Q: The target is Transcription factor Pcc1, from Agaricomycetes.
Target sequence: MDSDWHTINIEIPFASNKHALIVKQVIEVDAELQPHAVKRELSVRDDKLIATFRTLTVRLARLTLNGFLENVDLVVRTIEVFGEGAEQKAS
Starting nanobody: QVQLQESGGGLVQAGGSLRLSCAASGTTYIIVTMGWYRQAPGKEREFVAAIDIILSATYADSVKGRFTISRDNAKNTVYLQMNSLKPEDTAVYYCAVAEVNLRRNDELLYWGQGTQVTVSS

The two are predicted to dock like this:
Amino acid sequence: MDSDWHTINIEIPFASNKHALIVKQVIEVDAELQPHAVKRELSVRDDKLIATFRTLTVRLARLTLNGFLENVDLVVRTIEVFGEGAEQKAS
Amino acid sequence: QVQLQESGGGLVQAGGSLRLSCAASGTTYIIVTMGWYRQAPGKEREFVAAIDIILSATYADSVKGRFTISRDNAKNTVYLQMNSLKPEDTAVYYCAVAEVNLRRNDELLYWGQGTQVTVSS
Repeated sequence: MDSDWHTINIEIPFASNKHALIVKQVIEVDAELQPHAVKRELSVRDDKLIATFRTLTVRLARLTLNGFLENVDLVVRTIEVFGEGAEQKAS
Repeated sequence: QVQLQESGGGLVQAGGSLRLSCAASGTTYIIVTMGWYRQAPGKEREFVAAIDIILSATYADSVKGRFTISRDNAKNTVYLQMNSLKPEDTAVYYCAVAEVNLRRNDELLYWGQGTQVTVSS
């Protein structure tokens, strides 16, 4: 709780609680690359992934948020690869 | 590169049981979902079951209540317990693995070579 840190709070809705939990668990496998400059807290409530980022600089906040959103999109697309009636597509 | 080793197929009489296994090795990526598809002669490959990293399972309607999928995250291995088998379950069963690399922003889908399951009446 450093007074000079920048805080971003974001809530991302998903199709289900299951999707939110999968995304949270996959993203949590990766350790934070700069743990003394970026703090990340993830939780799931209902169908939402709740993320709080605290960063030392505004530039880090922007980069961290963009990277997080890219990761969320990647995991969601990967979840959708499997399923009844799903087409077998590369990537 | 992920390598998938399937086992457990064979010939069984209707009403019998088989357990399929698929071990994934050689991965540095995060395995999001593992599962099984099957293909009978002259038919399109169809979804059977999948299990995700949080151990939540999804089944095709045709196998619900008879098949159980499970996953050992420590061994990167997925299992399909097939009970109350019917001649209609006869097919080549393919293991499938979907994984991601968050650092490379890559997703990949891998398939096994397939294992034959034959259910005689």
Structures and binding verdicts alike are computed here, not measured at the bench. Step 1 makes the mutation S56T. S56, counting straight along the binder chain, sits in CDR2 and rests against the target's K18. What follows?

A: The mutation is predicted to leave binding about level, so the start remains the incumbent. T56 still rests against K18. Threonine keeps serine's hydroxyl and adds only a methyl group, which probably explains the small effect.

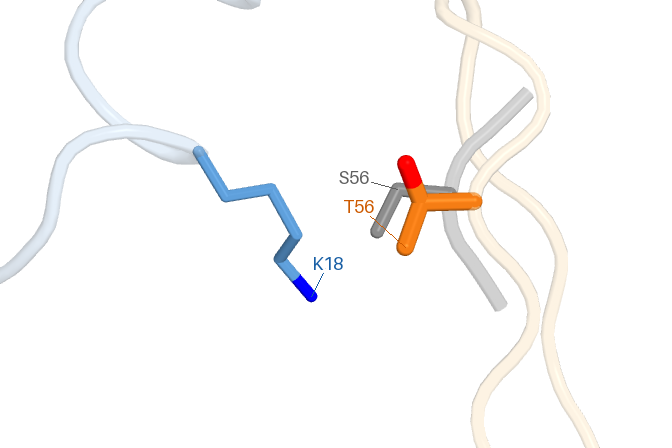
Close-up of S56T beside target K18, with the old side chain gray, the new one orange and the target blue. Only one of the repeated predictions is pictured each time, with dashes for its possible hydrogen bonds; only those that persist from model to model count as bonds in the text.

Q: Step 2 pairs D52I in CDR2 with L102E in CDR3. D52 forms a salt bridge with target K18 and touches I22; L102 lies against target D30 and N71. How does the pair fare?

A: It is predicted to diminish binding greatly, and the incumbent stays. The model gives neither new residue a reliable placement. I52 cannot pair with K18's charge, and E102 swaps a greasy side chain for a charged one near acidic D30. Either loss could matter; the pair doesn't separate them.

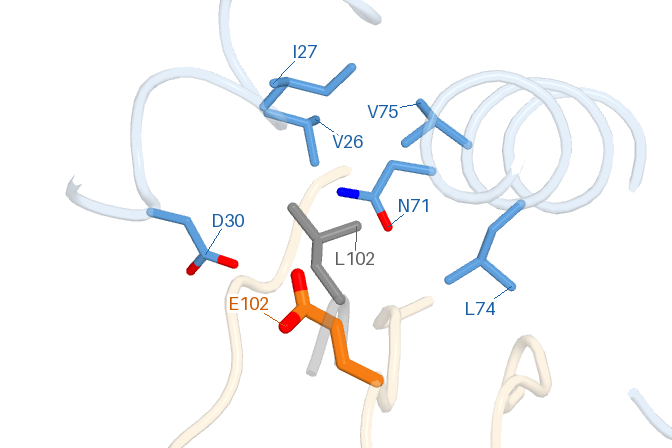
L102E, laid onto the earlier design's pose, with target residues including V26, D30 and N71.

Q: Step 3 combines G35L in CDR1 with R103F in CDR3. G35 only grazes target F82, and R103 has no lasting contact with the target. What is the effect?

A: Binding is predicted to diminish greatly, so the incumbent is unchanged. Neither L35 nor F103 can be placed with confidence. The old residues did little at the interface, so the contacts don't explain the size of the drop, or which mutation causes it.

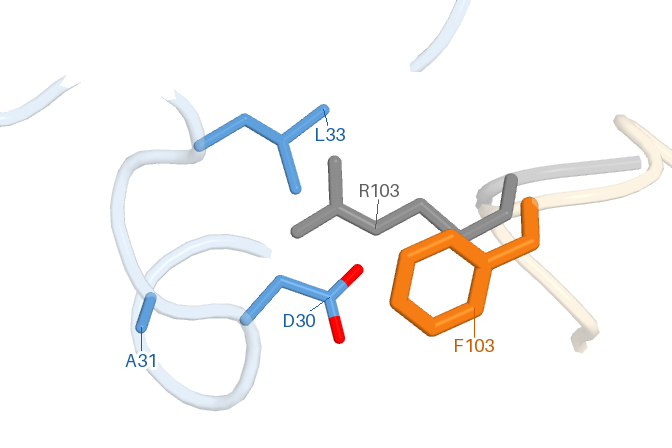
Close-up of R103F with target D30, A31 and L33.

Q: Step 4 joins I30E in CDR1 to N101I in CDR3. I30 sits against target V26 and V29, while N101 just reaches L74. What happens?

A: This pair, too, is predicted to diminish binding greatly, and it is not carried forward. Neither new side chain has a dependable position. A likely contributor is E30, which sets a negative charge where isoleucine met two valines, though N101I is not ruled out.

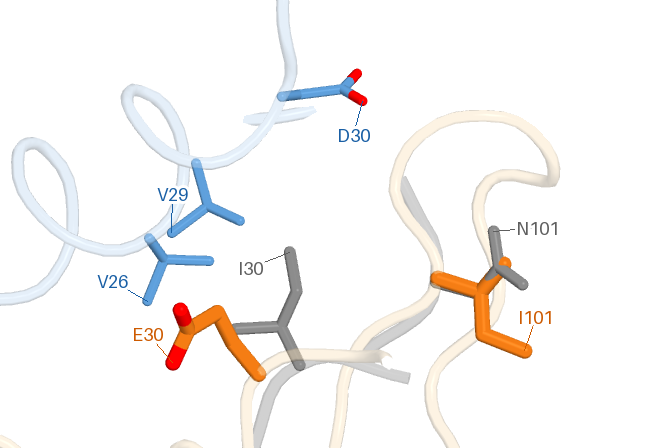
Close-up of I30E and N101I with target V26, V29 and D30.

Q: Step 5 tries D52M with T58I, both in CDR2. D52 still has its salt bridge to K18 and its contact with I22; T58 brushes K18. Does methionine suit position 52?

A: Together the mutations are predicted to diminish binding, plainly rather than drastically, and the incumbent holds. The modelled placements of M52 and I58 are unreliable. Methionine has no charge to offer K18, a probable cost, but T58I may share the blame.

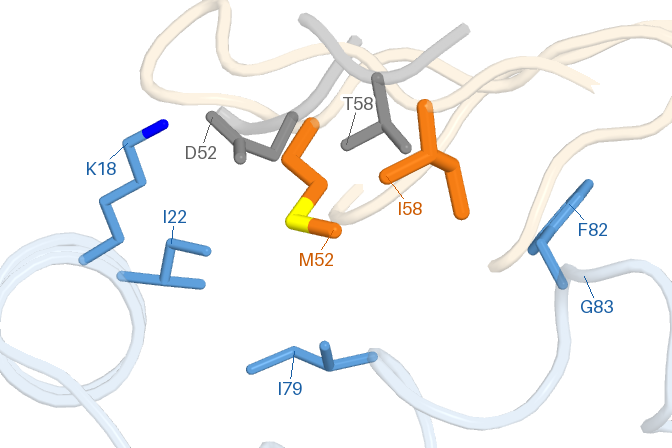
Close-up of D52M and T58I with target residues including K18 and I22.

Q: Step 6 enlarges two CDR3 residues, with A98L and V100F. A98 lies against target F82, and V100 against L74 and T78. Is there room?

A: Apparently not: the pair is predicted to diminish binding greatly, and the incumbent remains. Neither L98 nor F100 settles into a trustworthy pose. All the old contacts involve small side chains on the binder, so crowding is a reasonable inference, but one that can't be assigned to either position alone.

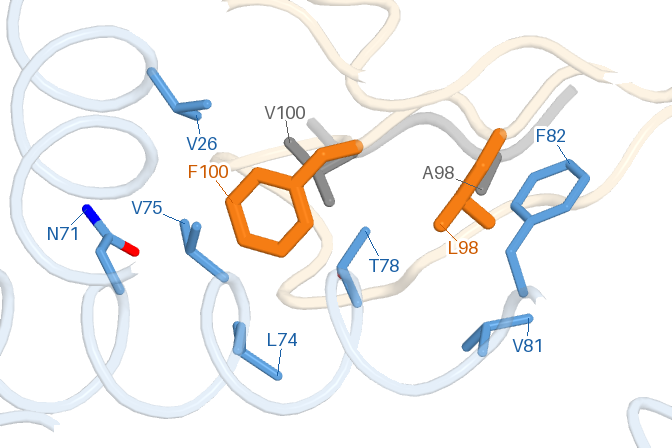
Close-up of A98L and V100F with target residues including L74, T78 and F82.

Q: Step 7 is a single mutation, G35P, at the CDR1 glycine that grazes target F82. What does proline do there?

A: It is predicted to boost binding, and the G35P design becomes the incumbent. P35 now rests firmly against F82, while A50 in CDR2 loses its own contact with that phenylalanine. Proline probably helps by giving F82 a nonpolar surface that glycine, lacking a side chain, cannot.

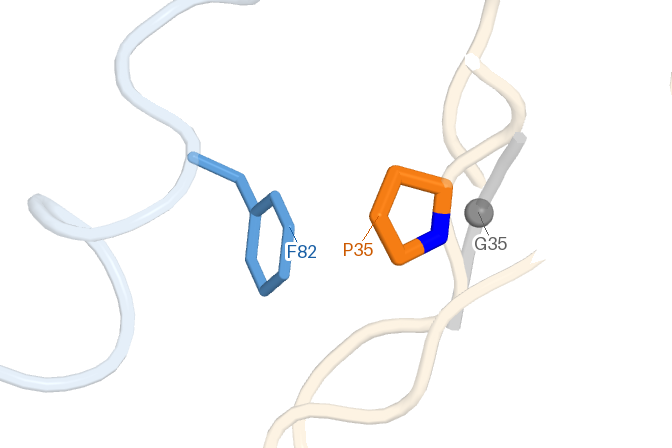
Close-up of G35P beside target F82.

Q: Step 8 makes D52V alone, on the design carrying P35. D52 again bridges to K18 and touches I22. What does valine change?

A: Alone, D52V is predicted to diminish binding greatly, so it is dropped. V52 has no dependable pose. This is the cleanest test of the position: a nonpolar side chain can still meet I22 but cannot answer K18's positive charge, which is the likely loss.

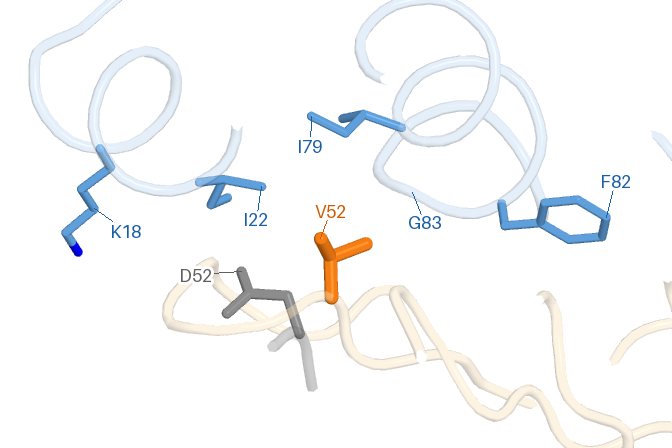
Close-up of D52V with target residues including K18 and I22.

Q: Step 9 keeps the acid but lengthens it, with D52E, and adds V100I in CDR3. D52 has the same two contacts, and V100 lies against L74 and T78. Is charge alone enough at position 52?

A: The pair is predicted to diminish binding, and the incumbent stays. E52 still touches I22 but no longer forms the salt bridge with K18. I100 keeps its contacts and adds V26, while the binder's I53 loses I22. Glutamate's extra length may misplace the charge, though V100I came along with it.

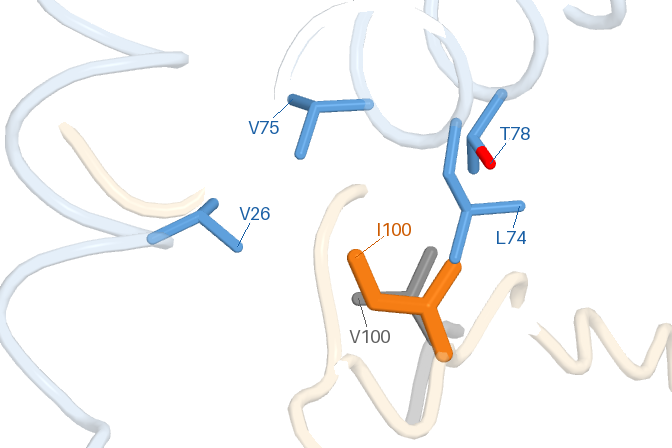
Close-up of V100I with target V26, L74, V75 and T78.

Q: Step 10 makes V97R and L102H in CDR3. V97 has no lasting target contact; L102 in this incumbent lies against V26, I27, D30 and N71. Can histidine replace the leucine?

A: With V97R alongside, it is predicted to diminish binding greatly, and the incumbent is kept. Neither new residue is placed reliably. As with L102E, a polar side chain replaces a greasy one that meets V26 and I27, a plausible cost, but V97R clouds the test.

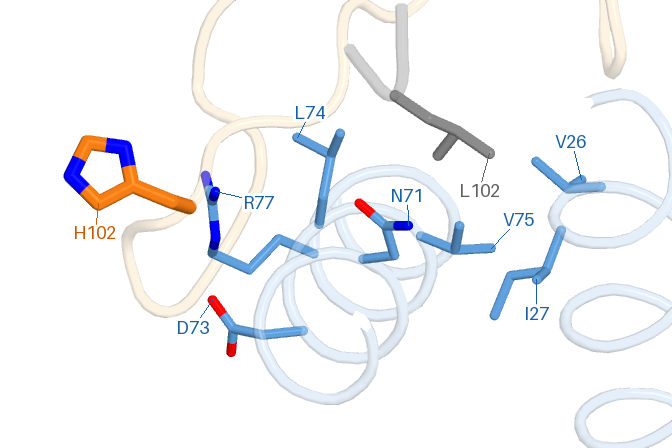
L102H, laid onto the earlier design's pose, with target residues including V26, I27 and N71.

Q: Step 11 pairs T33I in CDR1 with D106E in CDR3. T33 lies against target F82, and D106 just reaches L74. What comes of it?

A: The pair is predicted to boost binding and becomes the incumbent, with P35 retained. I33 still rests against F82, and E106 still only skims L74. Isoleucine offers the phenylalanine more nonpolar surface than threonine, a likely gain, but the two mutations are never tested apart.

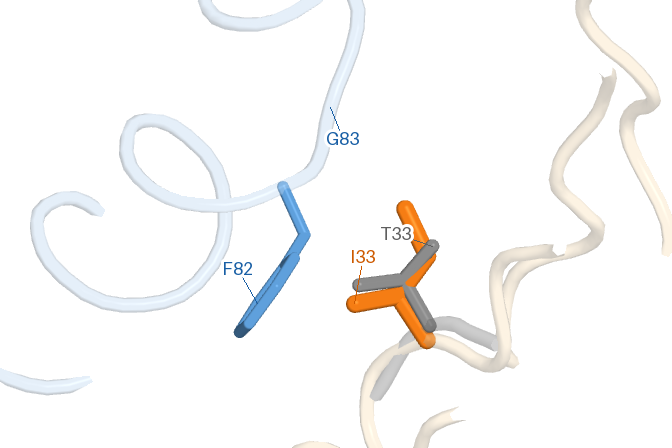
Close-up of T33I with target F82 and G83.

Q: Step 12 is N105G in CDR3. N105 lightly touches target E70 and L74. Does losing its side chain matter?

A: Here it is predicted to diminish binding, so N105 stays in the incumbent. G105 keeps a faint touch on L74 and loses E70. Meanwhile the binder's E107 gains a salt bridge with target R77, which would normally look helpful, so the contacts don't account for the result.

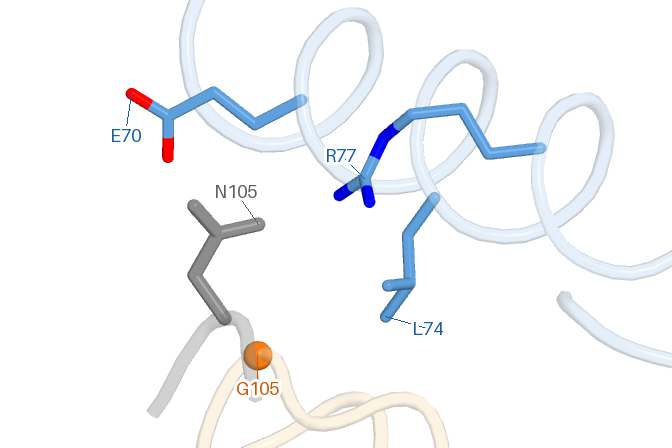
Close-up of N105G with target E70, L74 and R77.

Q: Step 13 makes E107L and L109V in CDR3. E107 has only light contact with L74, R77, T78 and V81; L109 lies against F82. What does the swap do?

A: Together they are predicted to boost binding, and both enter the incumbent. L107 rests against R77 and T78, and V109 against V81 and F82. Y37's side chain gains a hydrogen bond to F82's backbone and A96 gains contact with F82, while L102 loses D30. More nonpolar contact is the likely benefit, with no way to divide the credit.

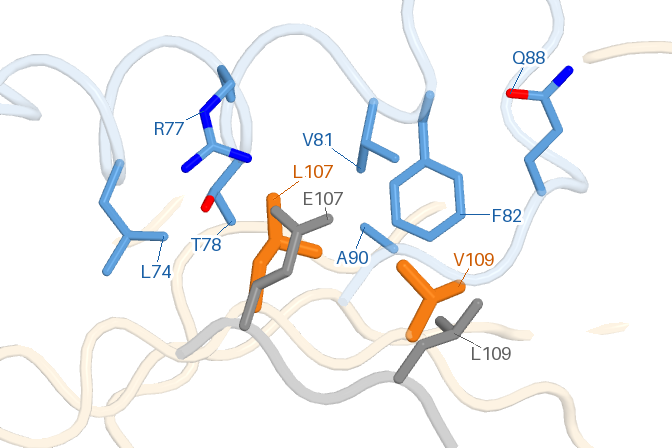
Close-up of E107L and L109V with target residues including R77, T78, V81 and F82.

Q: Step 14 repeats N105G on this new incumbent, where N105 lightly touches E70, L74 and R77. Is the answer the same?

A: No. This time it is predicted to leave binding about level, and the incumbent is unchanged. G105 retains only the light touch on L74. The lost contacts were slight, which may be why little changes, but the contrast with step 12 remains unexplained.

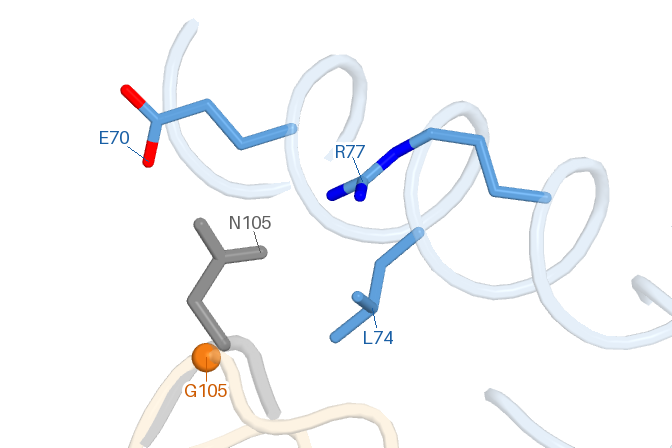
Close-up of N105G on the later design, with target E70, L74 and R77.

Q: Step 15 trims a CDR2 residue, with I54V. I54 lies against target K18, L21, I22 and Q25. Is the smaller side chain enough?

A: Nearly all of the contact survives, and binding is predicted to hold about steady; the incumbent stays. V54 still meets L21, I22 and Q25, losing only K18. Both side chains are nonpolar, which probably suits L21 and I22 either way.

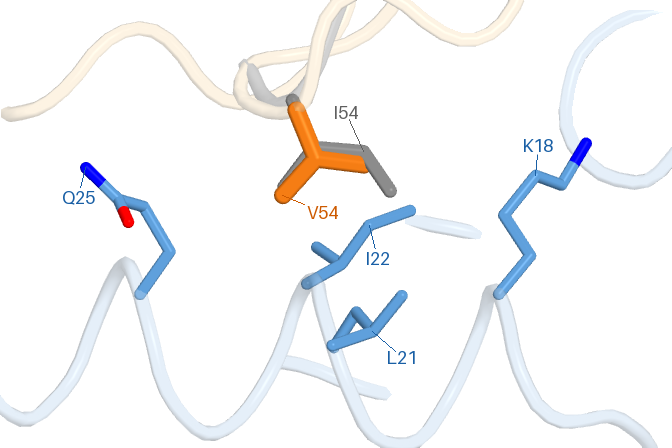
Close-up of I54V with target K18, L21, I22 and Q25.

Q: Step 16 combines E99M with N105G, both in CDR3. E99 skims target T78; N105 has its light touches on E70, L74 and R77. What now?

A: Predicted binding is again about unchanged, and the incumbent remains. M99 skims T78 just as E99 did, and G105 keeps only L74. With such light contacts at both positions, a small effect is unsurprising.

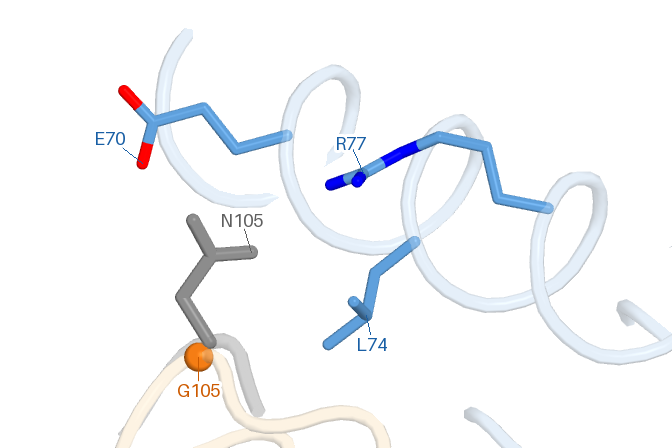
Close-up of N105G, made together with E99M, with target E70, L74 and R77.

Q: Step 17 combines I54V with E99M. I54 has its four CDR2 contacts, and E99 its faint one with T78. Do they add up to anything?

A: Not by this prediction, which puts binding about level with the incumbent. V54 again loses only K18, M99 still skims T78, and the binder's T58 gains contact with target K89. That extra contact brings no clear predicted gain.

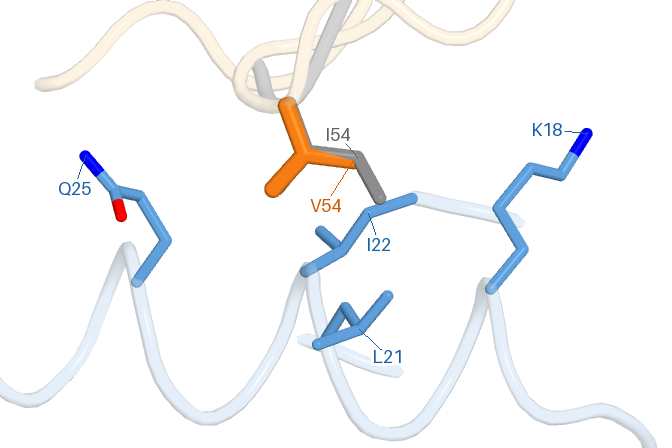
Close-up of I54V, made together with E99M, with target K18, L21, I22 and Q25.

Q: Which design finishes best?

A: The incumbent from step 13, carrying T33I, G35P, D106E, E107L and L109V. It is predicted to bind far better than the start.
Final nanobody: QVQLQESGGGLVQAGGSLRLSCAASGTTYIIVIMPWYRQAPGKEREFVAAIDIILSATYADSVKGRFTISRDNAKNTVYLQMNSLKPEDTAVYYCAVAEVNLRRNELLVYWGQGTQVTVSS

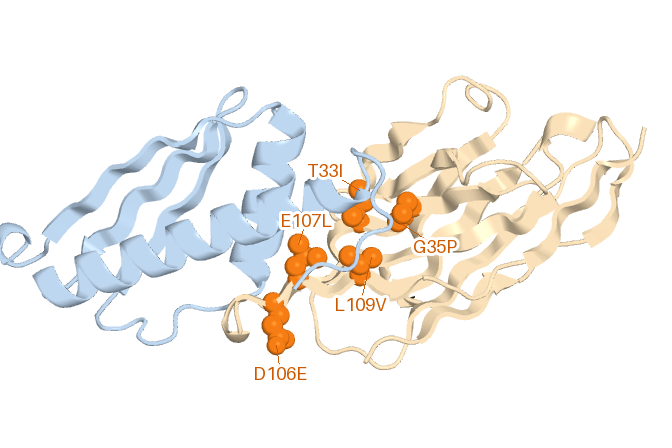
The whole final complex, with the target pale blue, the binder pale orange and the side chains that differ from the start as orange spheres.

Q: What, then, does this target want from a binder?

A: The predictions favor a nonpolar surface built around target F82. In the final model I33, P35, Y37, A96, A98, V109 and W111 all touch it. G35P is the one gain isolated to a single mutation; T33I and L109V fit the pattern, but each arrived with a partner.

Around that center, I30 and V32 meet V26, while I53 and I54 cover I22 and Q25. These positions suit nonpolar side chains, and valine serves about as well as isoleucine at 54. L102 meets V26 and I27, and both polar replacements there fall in pairs predicted to be far worse. L107 works against R77 and T78 alongside V109.

Charge matters at fewer places. Keep D52: valine alone is predicted to be very costly, and isoleucine, methionine and glutamate all appear in losing pairs. Its salt bridge with K18 is the likely early reason, although the final model shows only its contact with I22. R103 pairs with D30 in the final model, and its one replacement, phenylalanine, sits in a losing pair.

Avoid, with less certainty, an acid at position 30 and larger side chains at 98 and 100, since those were tried only in combination. Positions 56 and 99 look tolerant of the changes tried, and 105 depends on the surrounding design.